Designing an antibody Fv against a bacterial B12-binding domain-containing protein

Target sequence: MRPLRVLIGTLGLDQHEVGAIAVARQLRDAGMEVVYLGRFNLPPAIVKAAVDETVDVIGLSCHSWEYLYYVDELLGLLRERGLDIPVVLGGSVITAADARALEAKGVAATFGPTTVAEEIPEAIRRLGAARAG

Starting antibody: VH: QVQLVQSGAEVKKPGASVKVSCKASGYNFLDIVIHWVRQAPGQGLEWMGETNIDFDVTTYNEKFKGKATMTRDTSTSTAYMELSSLRSEDTAVYYCTISGYDSYALRYWGQGTLVTVSS VL: DIVMTQTPLSLSVTPGQPASISCRSSQSLVDSDGDNDLEWYLQKPGQSPKLLIYKASNRFSGVPDRFSGSGSGTGFTLKISRVEAEDVGVYYCFQTIAEPMTFGGGTKLEIK

Backbone model:
């Protein structure tokens, strides 16, 4: 089996990389290939990178309140292009209510402030395996 | 001690290219962001871009896209900036400097590399 | 781009007297953690710039306590409580909240 390829970056006008870097390192240590986009990623560029790199999962770090707006745009662009790539979101701004609403919209998983860091690689591996099956 | 040692001064003709090196020591190279800053003679400081060393992600100030190419070699703990199609306006001192990921304060600076472009 | 405006462009200070340098940004520098992403640098004659203050008010390691930074949002001040001869040089403010990251135009400090 080829390693999963996971896109990681911060969503929107977020200048904080520490969390995204920590997750990117965890996934790489777990044997996944990481396409790291850095900061200030908007939905059209995220979709372009996901297609260009043939990623299995899109993972985004969210740290500003307008992330919900950008998530709606991202999911819309993926549907428009017929892309069935799971999107996961992480960040301390994601409330339990937001998590439920996001999953109802089609986000595959959310990782809020109570998430145990070790859960993230396992969840991403499951999403990549389900896509392949 | 954290040190950034840059390559020496260069004199170039218009149209040539130059590659400035920046060797870092005294810090874990994978934990830093390398920034490049220019200072034209008698002028202020201008941020050119940054490279996330661990993941090799470079962000350019739009003004320098197509002019500058920033790379790194983790095996030698060295960052590089190449300037192409040099013109007299590119005459400046070029600094490398570092930050971490939690704050982008430019904590340690190289000594600067003077690039002079003249016919 | 965020425009960083420093005043004054230069100042001449008698040794032992205070100095104050202002920096104003065209947009708020407050990040999502509530920190101001504003730094101050000193470039002494013939030297590379050196970090003095980070996140508006924190002195970097080795910086004398006569230097202090204050301000929030769009307005920031660097103060030197008693100017010494070695403080001569050009002071720059710098924002890191947005790309491109931008410096102020500089403030030259001289001794009278």
């Amino acid at each position: 089996m080829r390693p999963l390829r996971v896109l990681i970056g911060t969503l929107g006008l977020d200048q904080h990389e520490v969390g995204a870097i920590a997750v990117a390192r965890q996934l790489r240590d777990a044997g996944m290939e990481v396409v790291y986009l850095g900061r200030f990623n908007l939905p059209p560029a995220i979709v372009k990178a996901a297609v260009d790199e043939t990623v299995d999962v899109i993972g985004l770090s969210c740290h500003s309140w307008e992330y919900l707006y950008y998530v709606d745009e991202l999911l819309g662009l993926l549907r428009e292009r017929g892309l069935d790539i799971p999107v996961v979101l992480g960040g301390s701004v994601i409330t339990a209510a937001d998590a439920r609403a996001l999953e109802a919209k089609g986000v595959a998983a959310t990782f809020g402030p109570t998430t145990v860091a070790e859960e993230i690689p396992e969840a991403i591996r499951r999403l990549g395996a389900a896509r392949a099956g | 001690q954290v040190q950034l040692v840059q390559s020496g001064a260069e004199v170039k003709k218009p149209g040539a290219s130059v590659k400035v090196s920046c060797k870092a020591s005294g810090y874990n190279f994978l934990d830093i962001v390398i920034h490049w800053v220019r200072q034209a003679p008698g002028q202020g400081l201008e941020w050119m871009g940054e490279t996330n060393i661990d993941f090799d992600v470079t962000t350019y100030n739009e003004k320098f896209k197509g002019k500058a190419t920033m790379t790194r070699d983790t095996s030698t703990s060295t960052a590089y900036m190449e300037l192409s199609s040099l013109r007299s306006e590119d005459t400046a001192v070029y600094y490398c400097t570092i930050s971490g990921y939690d704050s982008y304060a430019l904590r340690y600076w190289g000594q600067g590399t003077l690039v002079t472009v003249s016919s | 781009d965020i425009v960083m405006t420093q005043t004054p462009l230069s100042l001449s200070v008698t040794p032992g007297q205070p100095a104050s340098i202002s920096c104003r940004s065209s947009q708020s520098l407050v990040d999502s953690d509530g920190d101001n992403d504003l730094e101050w640098y000193l470039q002494k004659p013939g030297q590379s710039p050196k970090l003095l203050i980070y996140k508006a008010s924190n002195r970097f390691s080795g910086v004398p306590d006569r230097f202090s930074g204050s301000g929030s949002g769009t307005g920031f001040t660097l103060k030197i409580s008693r100017v010494e001869a070695e403080d001569v040089g050009v002071y720059y403010c710098f924002q890191t909240i947005a790309e491109p990251m931008t410096f102020g135009g500089g403030t030259k400090l001289e001794i009278k």

The site on this B12-binding domain-containing protein includes a helix (Val18, Ile21, Ala24, Arg25, Arg28), a strand (Val34, Tyr36) and loops (Asp14 to Glu17, Leu37 to Phe40, His63 and Ser64). Nothing here is measured: all structures and outcomes are computed predictions.

Numbering is sequential along each chain, not by an antibody scheme. Each mutant is made from the parent sequence, the best design so far, and replaces it only if predicted to bind better.

1. Heavy-chain p.Asp31Gly + light-chain p.Ala98Leu + p.Met101Leu replaces an aspartate salt-bridged to target Arg25, an alanine with no lasting contact and a methionine grazing target Arg39. Would you keep this mutant or drop it? Drop it; predicted binding suffers greatly. Leu98 gains packing against target Phe40, but Gly31 cannot form the salt bridge, and that loss probably outweighs the gain.

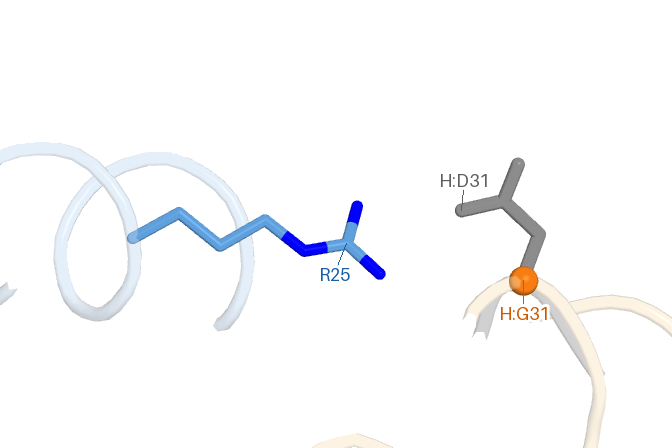
Heavy-chain p.Asp31Gly beside target Arg25, with the old side chain gray, the new residue orange and the target blue. Dashes in these pictures mark polar contacts in a single prediction; the description keeps to bonds found in a majority of the models.

2. Heavy-chain p.Asp54Glu + p.Tyr101Pro + light-chain p.Asp37Tyr alters residues that, respectively, pair with target Arg25 and Arg28, rest on Ile21 and brush Gln15. Does this weaken binding? Yes, the predicted loss is large. The antibody can no longer be placed reliably, so its new contacts are unknown. Proline may distort CDR-H3, or the added tyrosine may crowd the interface.

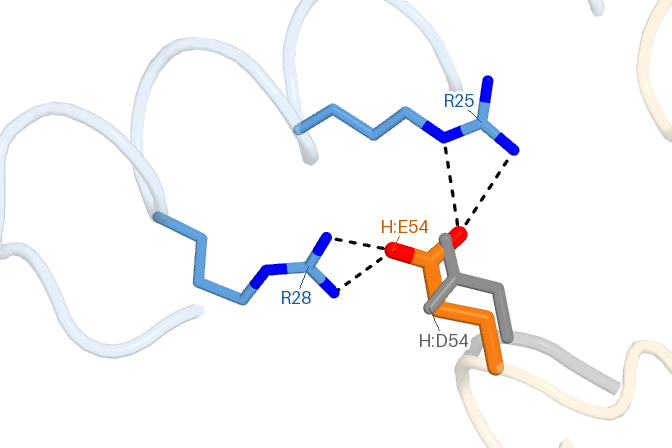
Heavy-chain p.Asp54Glu with target Arg25 and Arg28.

3. Heavy-chain p.Asp102Pro + p.Tyr104Val + light-chain p.Thr96His removes a tyrosine that hydrogen-bonds to target Glu17 and lies against Arg39. The old Asp102 and Thr96 only skim target Val18 and Arg39, respectively. Does this mutant enhance binding? No, it sharply reduces predicted binding, and no dependable complex emerges. Valine lacks tyrosine's reach and hydroxyl, a plausible cause, though proline could also reshape the loop.

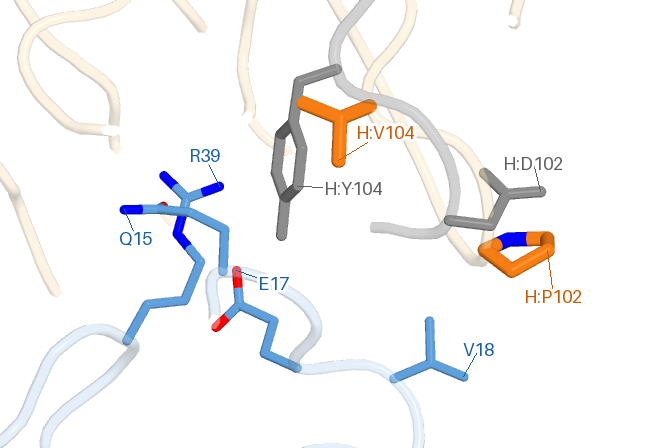
Heavy-chain p.Asp102Pro + p.Tyr104Val with target Gln15, Glu17, Val18 and Arg39.

4. Light-chain p.Asp37Leu + p.Ala98Ser + p.Met101Trp changes an aspartate grazing target Gln15, an alanine without steady contact and a methionine grazing target Arg39. Which way, if any, does binding move? Upward: predicted binding improves, and this becomes the parent sequence. Trp101 lies against target Arg39 and Phe40, while Leu37 and Ser98 add no contacts. Heavy-chain Tyr104 gains a hydrogen bond to the target Gln15 backbone, and light-chain Asp31 takes over from Ser32 in bonding to target His16. These adjustments or the added packing may help, but no one substitution can be credited.

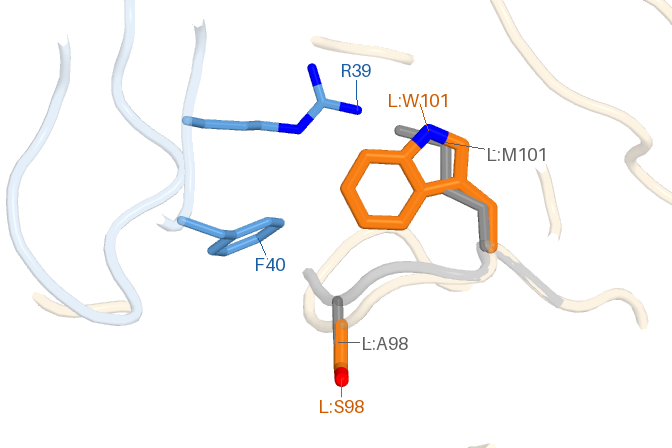
Light-chain p.Ala98Ser + p.Met101Trp with target Arg39 and Phe40.

5. Heavy-chain p.Asn52Leu + light-chain p.Pro100Thr replaces an asparagine that scarcely meets target Glu17, Ile21 and Tyr36, and a proline with no stable contact. Would you keep it or drop it? Keep it; modelled binding improves, and both substitutions carry forward. Leu52 nestles against target Ile21 and Tyr36, suggesting that this hydrophobic patch prefers a nonpolar partner to an amide. Heavy-chain Tyr101 gains a hydrogen bond to target Arg25, although light-chain Glu99 trades its salt bridge with target Arg39 for a backbone hydrogen bond.

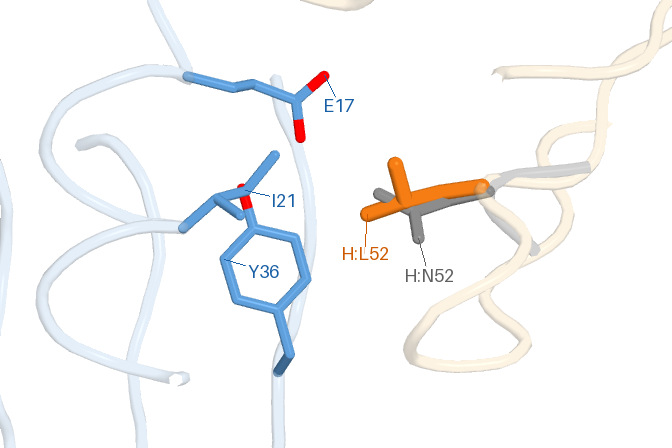
Heavy-chain p.Asn52Leu with target Glu17, Ile21 and Tyr36.

6. Heavy-chain p.Leu30Val + p.Leu52Trp + p.Phe55Tyr changes that new leucine, another whose backbone bonds to target Arg25, and a phenylalanine seated against target Ala24, Arg25, Arg28, Val34 and Tyr36. Does this weaken binding? Yes, severely, according to the prediction. No reliable binding position is found, perhaps because the larger side chains at 52 and 55 overfill the space beside the target's helix and strand.

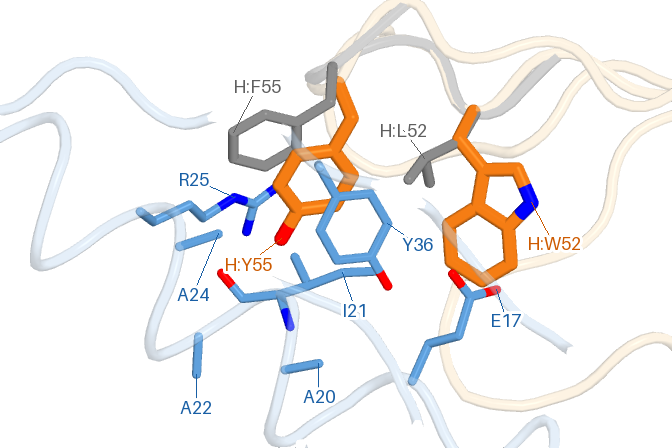
Heavy-chain p.Leu52Trp + p.Phe55Tyr, overlaid on the parent's pose, with target residues including Ile21, Ala24, Arg25 and Tyr36.

7. Heavy-chain p.Arg107Asp + light-chain p.Ile97Val + p.Trp101Met replaces an arginine without lasting contact, an isoleucine brushing target Gln15 and Phe40, and the tryptophan on target Arg39. Does this mutant enhance binding? Yes, it is predicted to, and it becomes the parent sequence. Val97 forms a backbone hydrogen bond to target Gln15 in place of light-chain Thr96. The restored Met101 only grazes target Arg39, but heavy-chain Tyr104 now lies against that arginine and hydrogen-bonds to it. Light-chain Ser32 also regains its bond to target His16. Removing tryptophan may give Tyr104 room; the contacts reveal no role for Asp107.

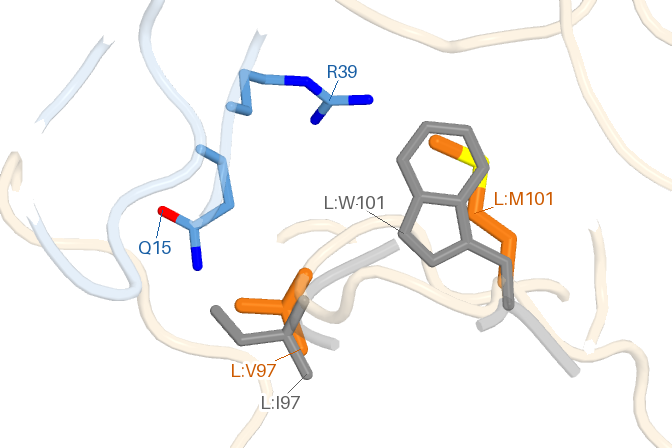
Light-chain p.Ile97Val + p.Trp101Met with target Gln15 and Arg39.

8. Heavy-chain p.Asp31Asn + p.Asp54Asn + p.Val57Ala changes both aspartates that pair with target Arg25, the second also with Arg28, and a valine resting on target Tyr36. In which direction, if any, does binding shift? Downward: computed binding deteriorates greatly, leaving the pose uncertain. Asparagine keeps aspartate's size without its charge, so lost attraction to the arginines is a likely cause, possibly compounded by alanine's shorter reach.

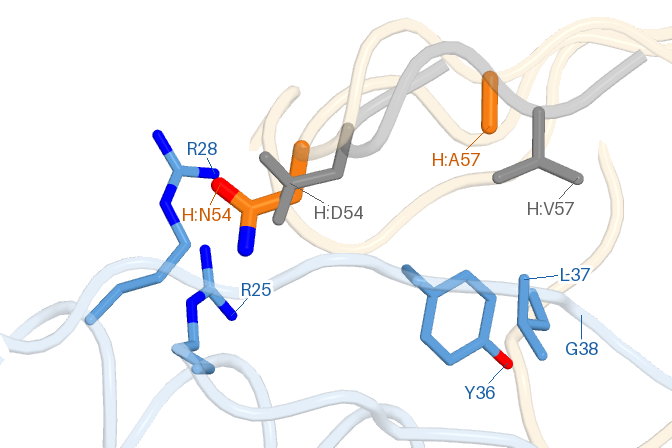
Heavy-chain p.Asp54Asn + p.Val57Ala with target Arg25, Arg28, Tyr36, Leu37 and Gly38.

9. Heavy-chain p.Phe55Gln + p.Tyr104Leu replaces one ring spanning the target's helix and strand and another engaging target Glu17 and Arg39. Would you keep this mutant or drop it? Drop it; binding is expected to suffer badly. No trustworthy arrangement emerges. Glutamine probably covers the nonpolar surface poorly, and leucine cannot supply tyrosine's side-chain hydrogen bonds.

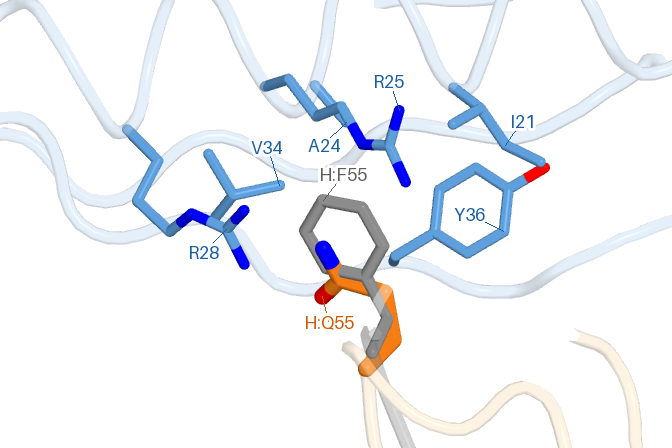
Heavy-chain p.Phe55Gln, overlaid on the parent's pose, with target Ile21, Ala24, Arg25, Arg28, Val34 and Tyr36.

10. Heavy-chain p.Asp31Ala + p.Phe55Asn + light-chain p.Asp31Leu replaces a salt-bridge partner of target Arg25, the ring across the helix and strand, and a hydrogen-bond partner of target His16. Does this weaken binding? Yes, predicted binding falls steeply. The complex is too uncertain to read contacts from, but removing three kinds of interaction at once could explain the result.

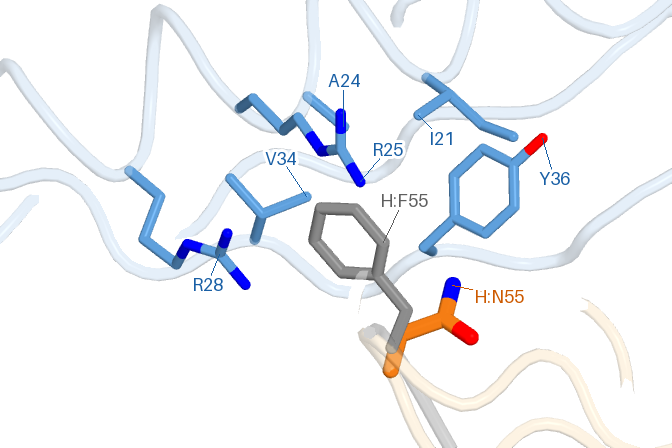
Heavy-chain p.Phe55Asn, overlaid on the parent's pose, with target Ile21, Ala24, Arg25, Arg28, Val34 and Tyr36.

11. Heavy-chain p.Tyr101Val + p.Asp102Asn + light-chain p.Asp31Ser changes a tyrosine that covers target Val18 and Ile21 and bonds to Arg25, an aspartate skimming target Val18, and another bonded to target His16. Does this mutant enhance binding? No, it reduces modelled binding. Val101 keeps the hydrophobic packing and Asn102 changes little, but neither Val101 nor Ser31 retains its predecessor's hydrogen bond. Bonds to target Arg39 and Gln15 also disappear elsewhere, so a thinner polar network is the likely cost.

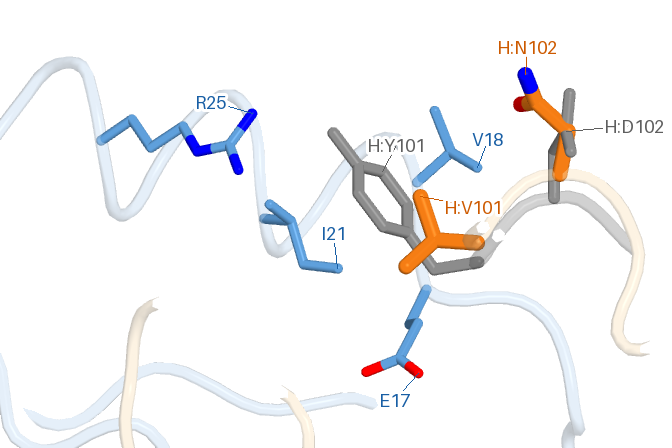
Heavy-chain p.Tyr101Val + p.Asp102Asn with target Glu17, Val18, Ile21 and Arg25.

12. Heavy-chain p.Leu52Phe + p.Tyr104Val + light-chain p.Val97Leu alters the leucine on target Ile21 and Tyr36, the tyrosine on target Glu17 and Arg39, and the valine bonded to target Gln15. Which way, if any, does binding move? Downward: predicted binding deteriorates markedly. Phe52 leaves the hydrophobic patch for target Glu17, Val104 hardly reaches target Arg39, and Leu97 lacks the backbone bond. The ring at 52 may be too bulky, and the valine at 104 too short.

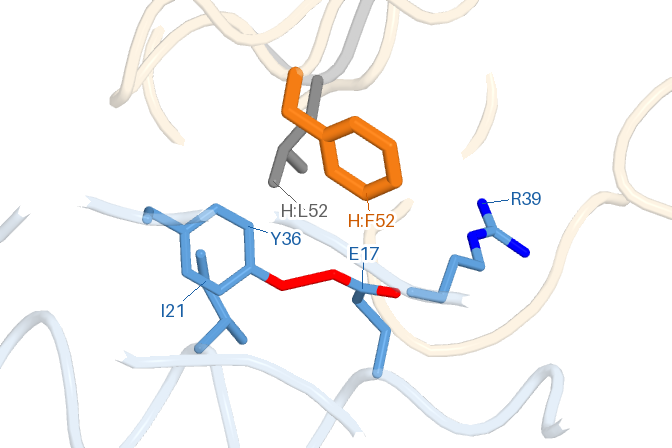
Heavy-chain p.Leu52Phe with target Glu17, Ile21, Tyr36 and Arg39.

13. Heavy-chain p.Leu52Ile + light-chain p.Ser32Gly swaps the leucine on target Ile21 and Tyr36 for its isomer and removes a serine hydrogen-bonded to target Asp14 and His16. Would you keep it or drop it? Drop it; computed binding suffers greatly. Both new residues make only glancing contacts, and heavy-chain Tyr104 loses its bond to target Arg39. Isoleucine branches nearer the backbone and may fit less well, while glycine has no hydroxyl to offer.

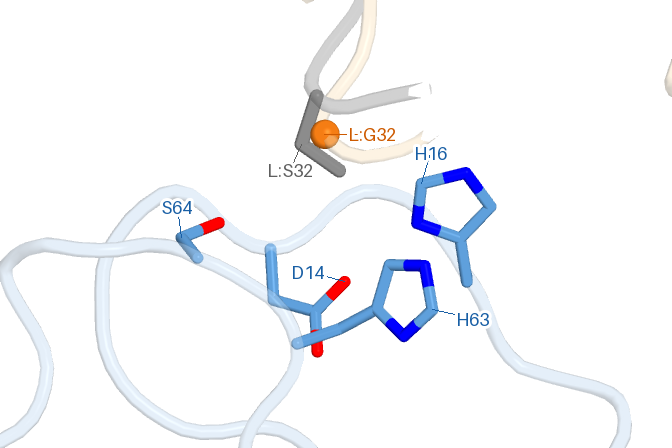
Light-chain p.Ser32Gly with target Asp14, His16, His63 and Ser64.

14. Heavy-chain p.Asp54Glu + p.Tyr104Asn + light-chain p.Asp31Glu lengthens the acids facing target Arg25, Arg28 and His16 and replaces the tyrosine on target Glu17 and Arg39. Does this weaken binding? Yes, by a wide predicted margin. Both glutamates keep their partners, whereas Asn104 merely brushes target Arg39. The missing tyrosine is therefore the likeliest cause, though heavy-chain Leu30 also loses its backbone bond to target Arg25.

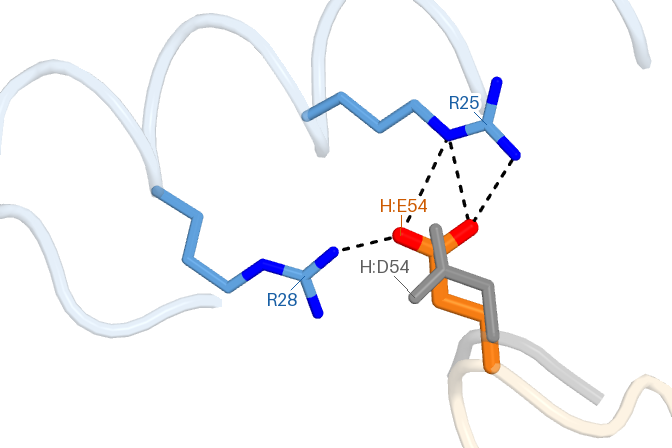
Heavy-chain p.Asp54Glu with target Arg25 and Arg28.

15. Heavy-chain p.Leu30Phe + p.Asp31Phe + p.Phe55Leu changes two residues holding target Arg25, by backbone bond and salt bridge, and the ring across the helix and strand. Does this mutant enhance binding? No, expected binding is far weaker, with no dependable placement of the antibody. The added rings probably cannot replace a charge pair, and leucine may cover less surface than phenylalanine.

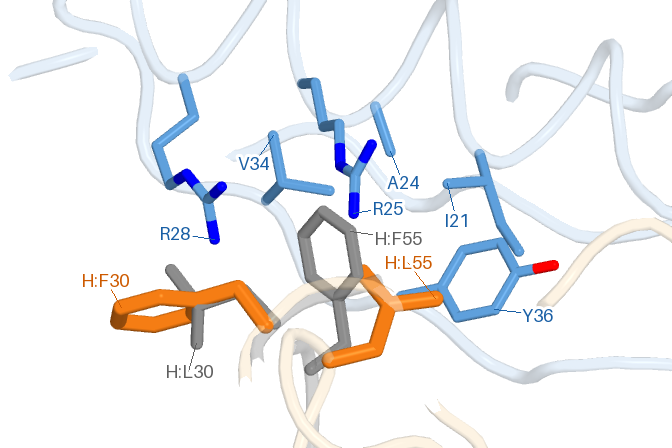
Heavy-chain p.Leu30Phe + p.Phe55Leu, overlaid on the parent's pose, with target Ile21, Ala24, Arg25, Arg28, Val34 and Tyr36.

16. Heavy-chain p.Phe55Tyr + p.Val57Ile adds a hydroxyl to that same ring and enlarges the valine on target Tyr36. In which direction, if any, does binding shift? Downward: modelled binding deteriorates sharply. Ile57 additionally reaches target Leu37, but Tyr55 loses packing against target Arg25 and Val34, and light-chain Val97 loses its bond to target Gln15. The hydroxyl may keep the ring from seating fully, although isoleucine could share responsibility.

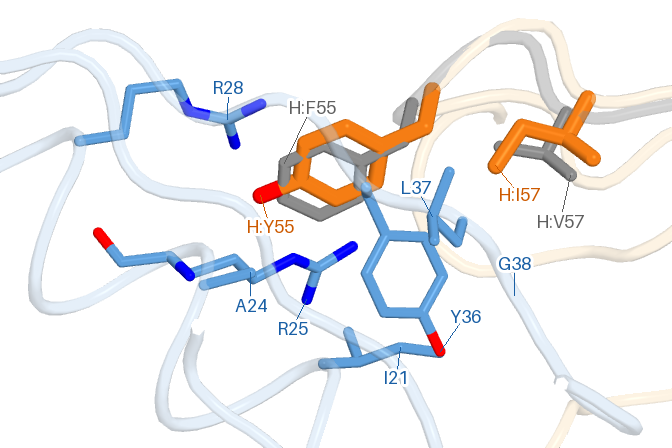
Heavy-chain p.Phe55Tyr + p.Val57Ile with target residues including Ala24, Arg25, Arg28, Tyr36 and Leu37.

The best design is mutant 7, predicted to bind far better than the starting antibody, with a confidently modelled interface. It carries heavy-chain p.Asn52Leu + p.Arg107Asp and light-chain p.Asp37Leu + p.Ile97Val + p.Ala98Ser + p.Pro100Thr.

Final antibody: VH: QVQLVQSGAEVKKPGASVKVSCKASGYNFLDIVIHWVRQAPGQGLEWMGETLIDFDVTTYNEKFKGKATMTRDTSTSTAYMELSSLRSEDTAVYYCTISGYDSYALDYWGQGTLVTVSS VL: DIVMTQTPLSLSVTPGQPASISCRSSQSLVDSDGDNLLEWYLQKPGQSPKLLIYKASNRFSGVPDRFSGSGSGTGFTLKISRVEAEDVGVYYCFQTVSETMTFGGGTKLEIK

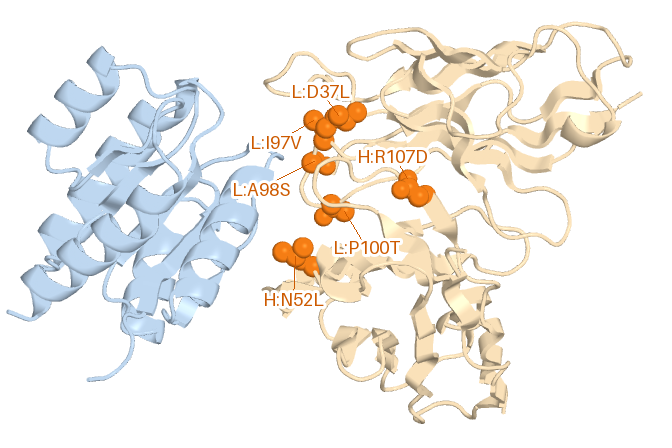
The whole final complex, with the target pale blue, the antibody pale orange and side chains that differ from the start as orange spheres.

Every mutant combines substitutions, so preferences at single positions are inferences. On the heavy chain, the predictions favor acids at 31 and 54 for target Arg25, with 54 also reaching Arg28, and closely fitting nonpolar residues (Leu52, Phe55, Val57) against the target's helix and strand. They favor tyrosines that both pack and hydrogen-bond: Tyr101 at target Val18, Ile21 and Arg25, and Tyr104 at target Glu17 and Arg39. Heavy-chain Glu50, never varied, also pairs with target Arg39.

On the light chain, they favor small polar residues (Asp31, Ser32 and the unvaried Asp33) around target His16, with Leu37 and the Val97 backbone meeting target Gln15. They argue against neutralizing heavy-chain Asp31 and Asp54, shrinking either interface tyrosine or stripping the polar groups facing target His16. Even close replacements at heavy-chain 52 and 55, such as isoleucine for leucine or tyrosine for phenylalanine, accompany large predicted losses.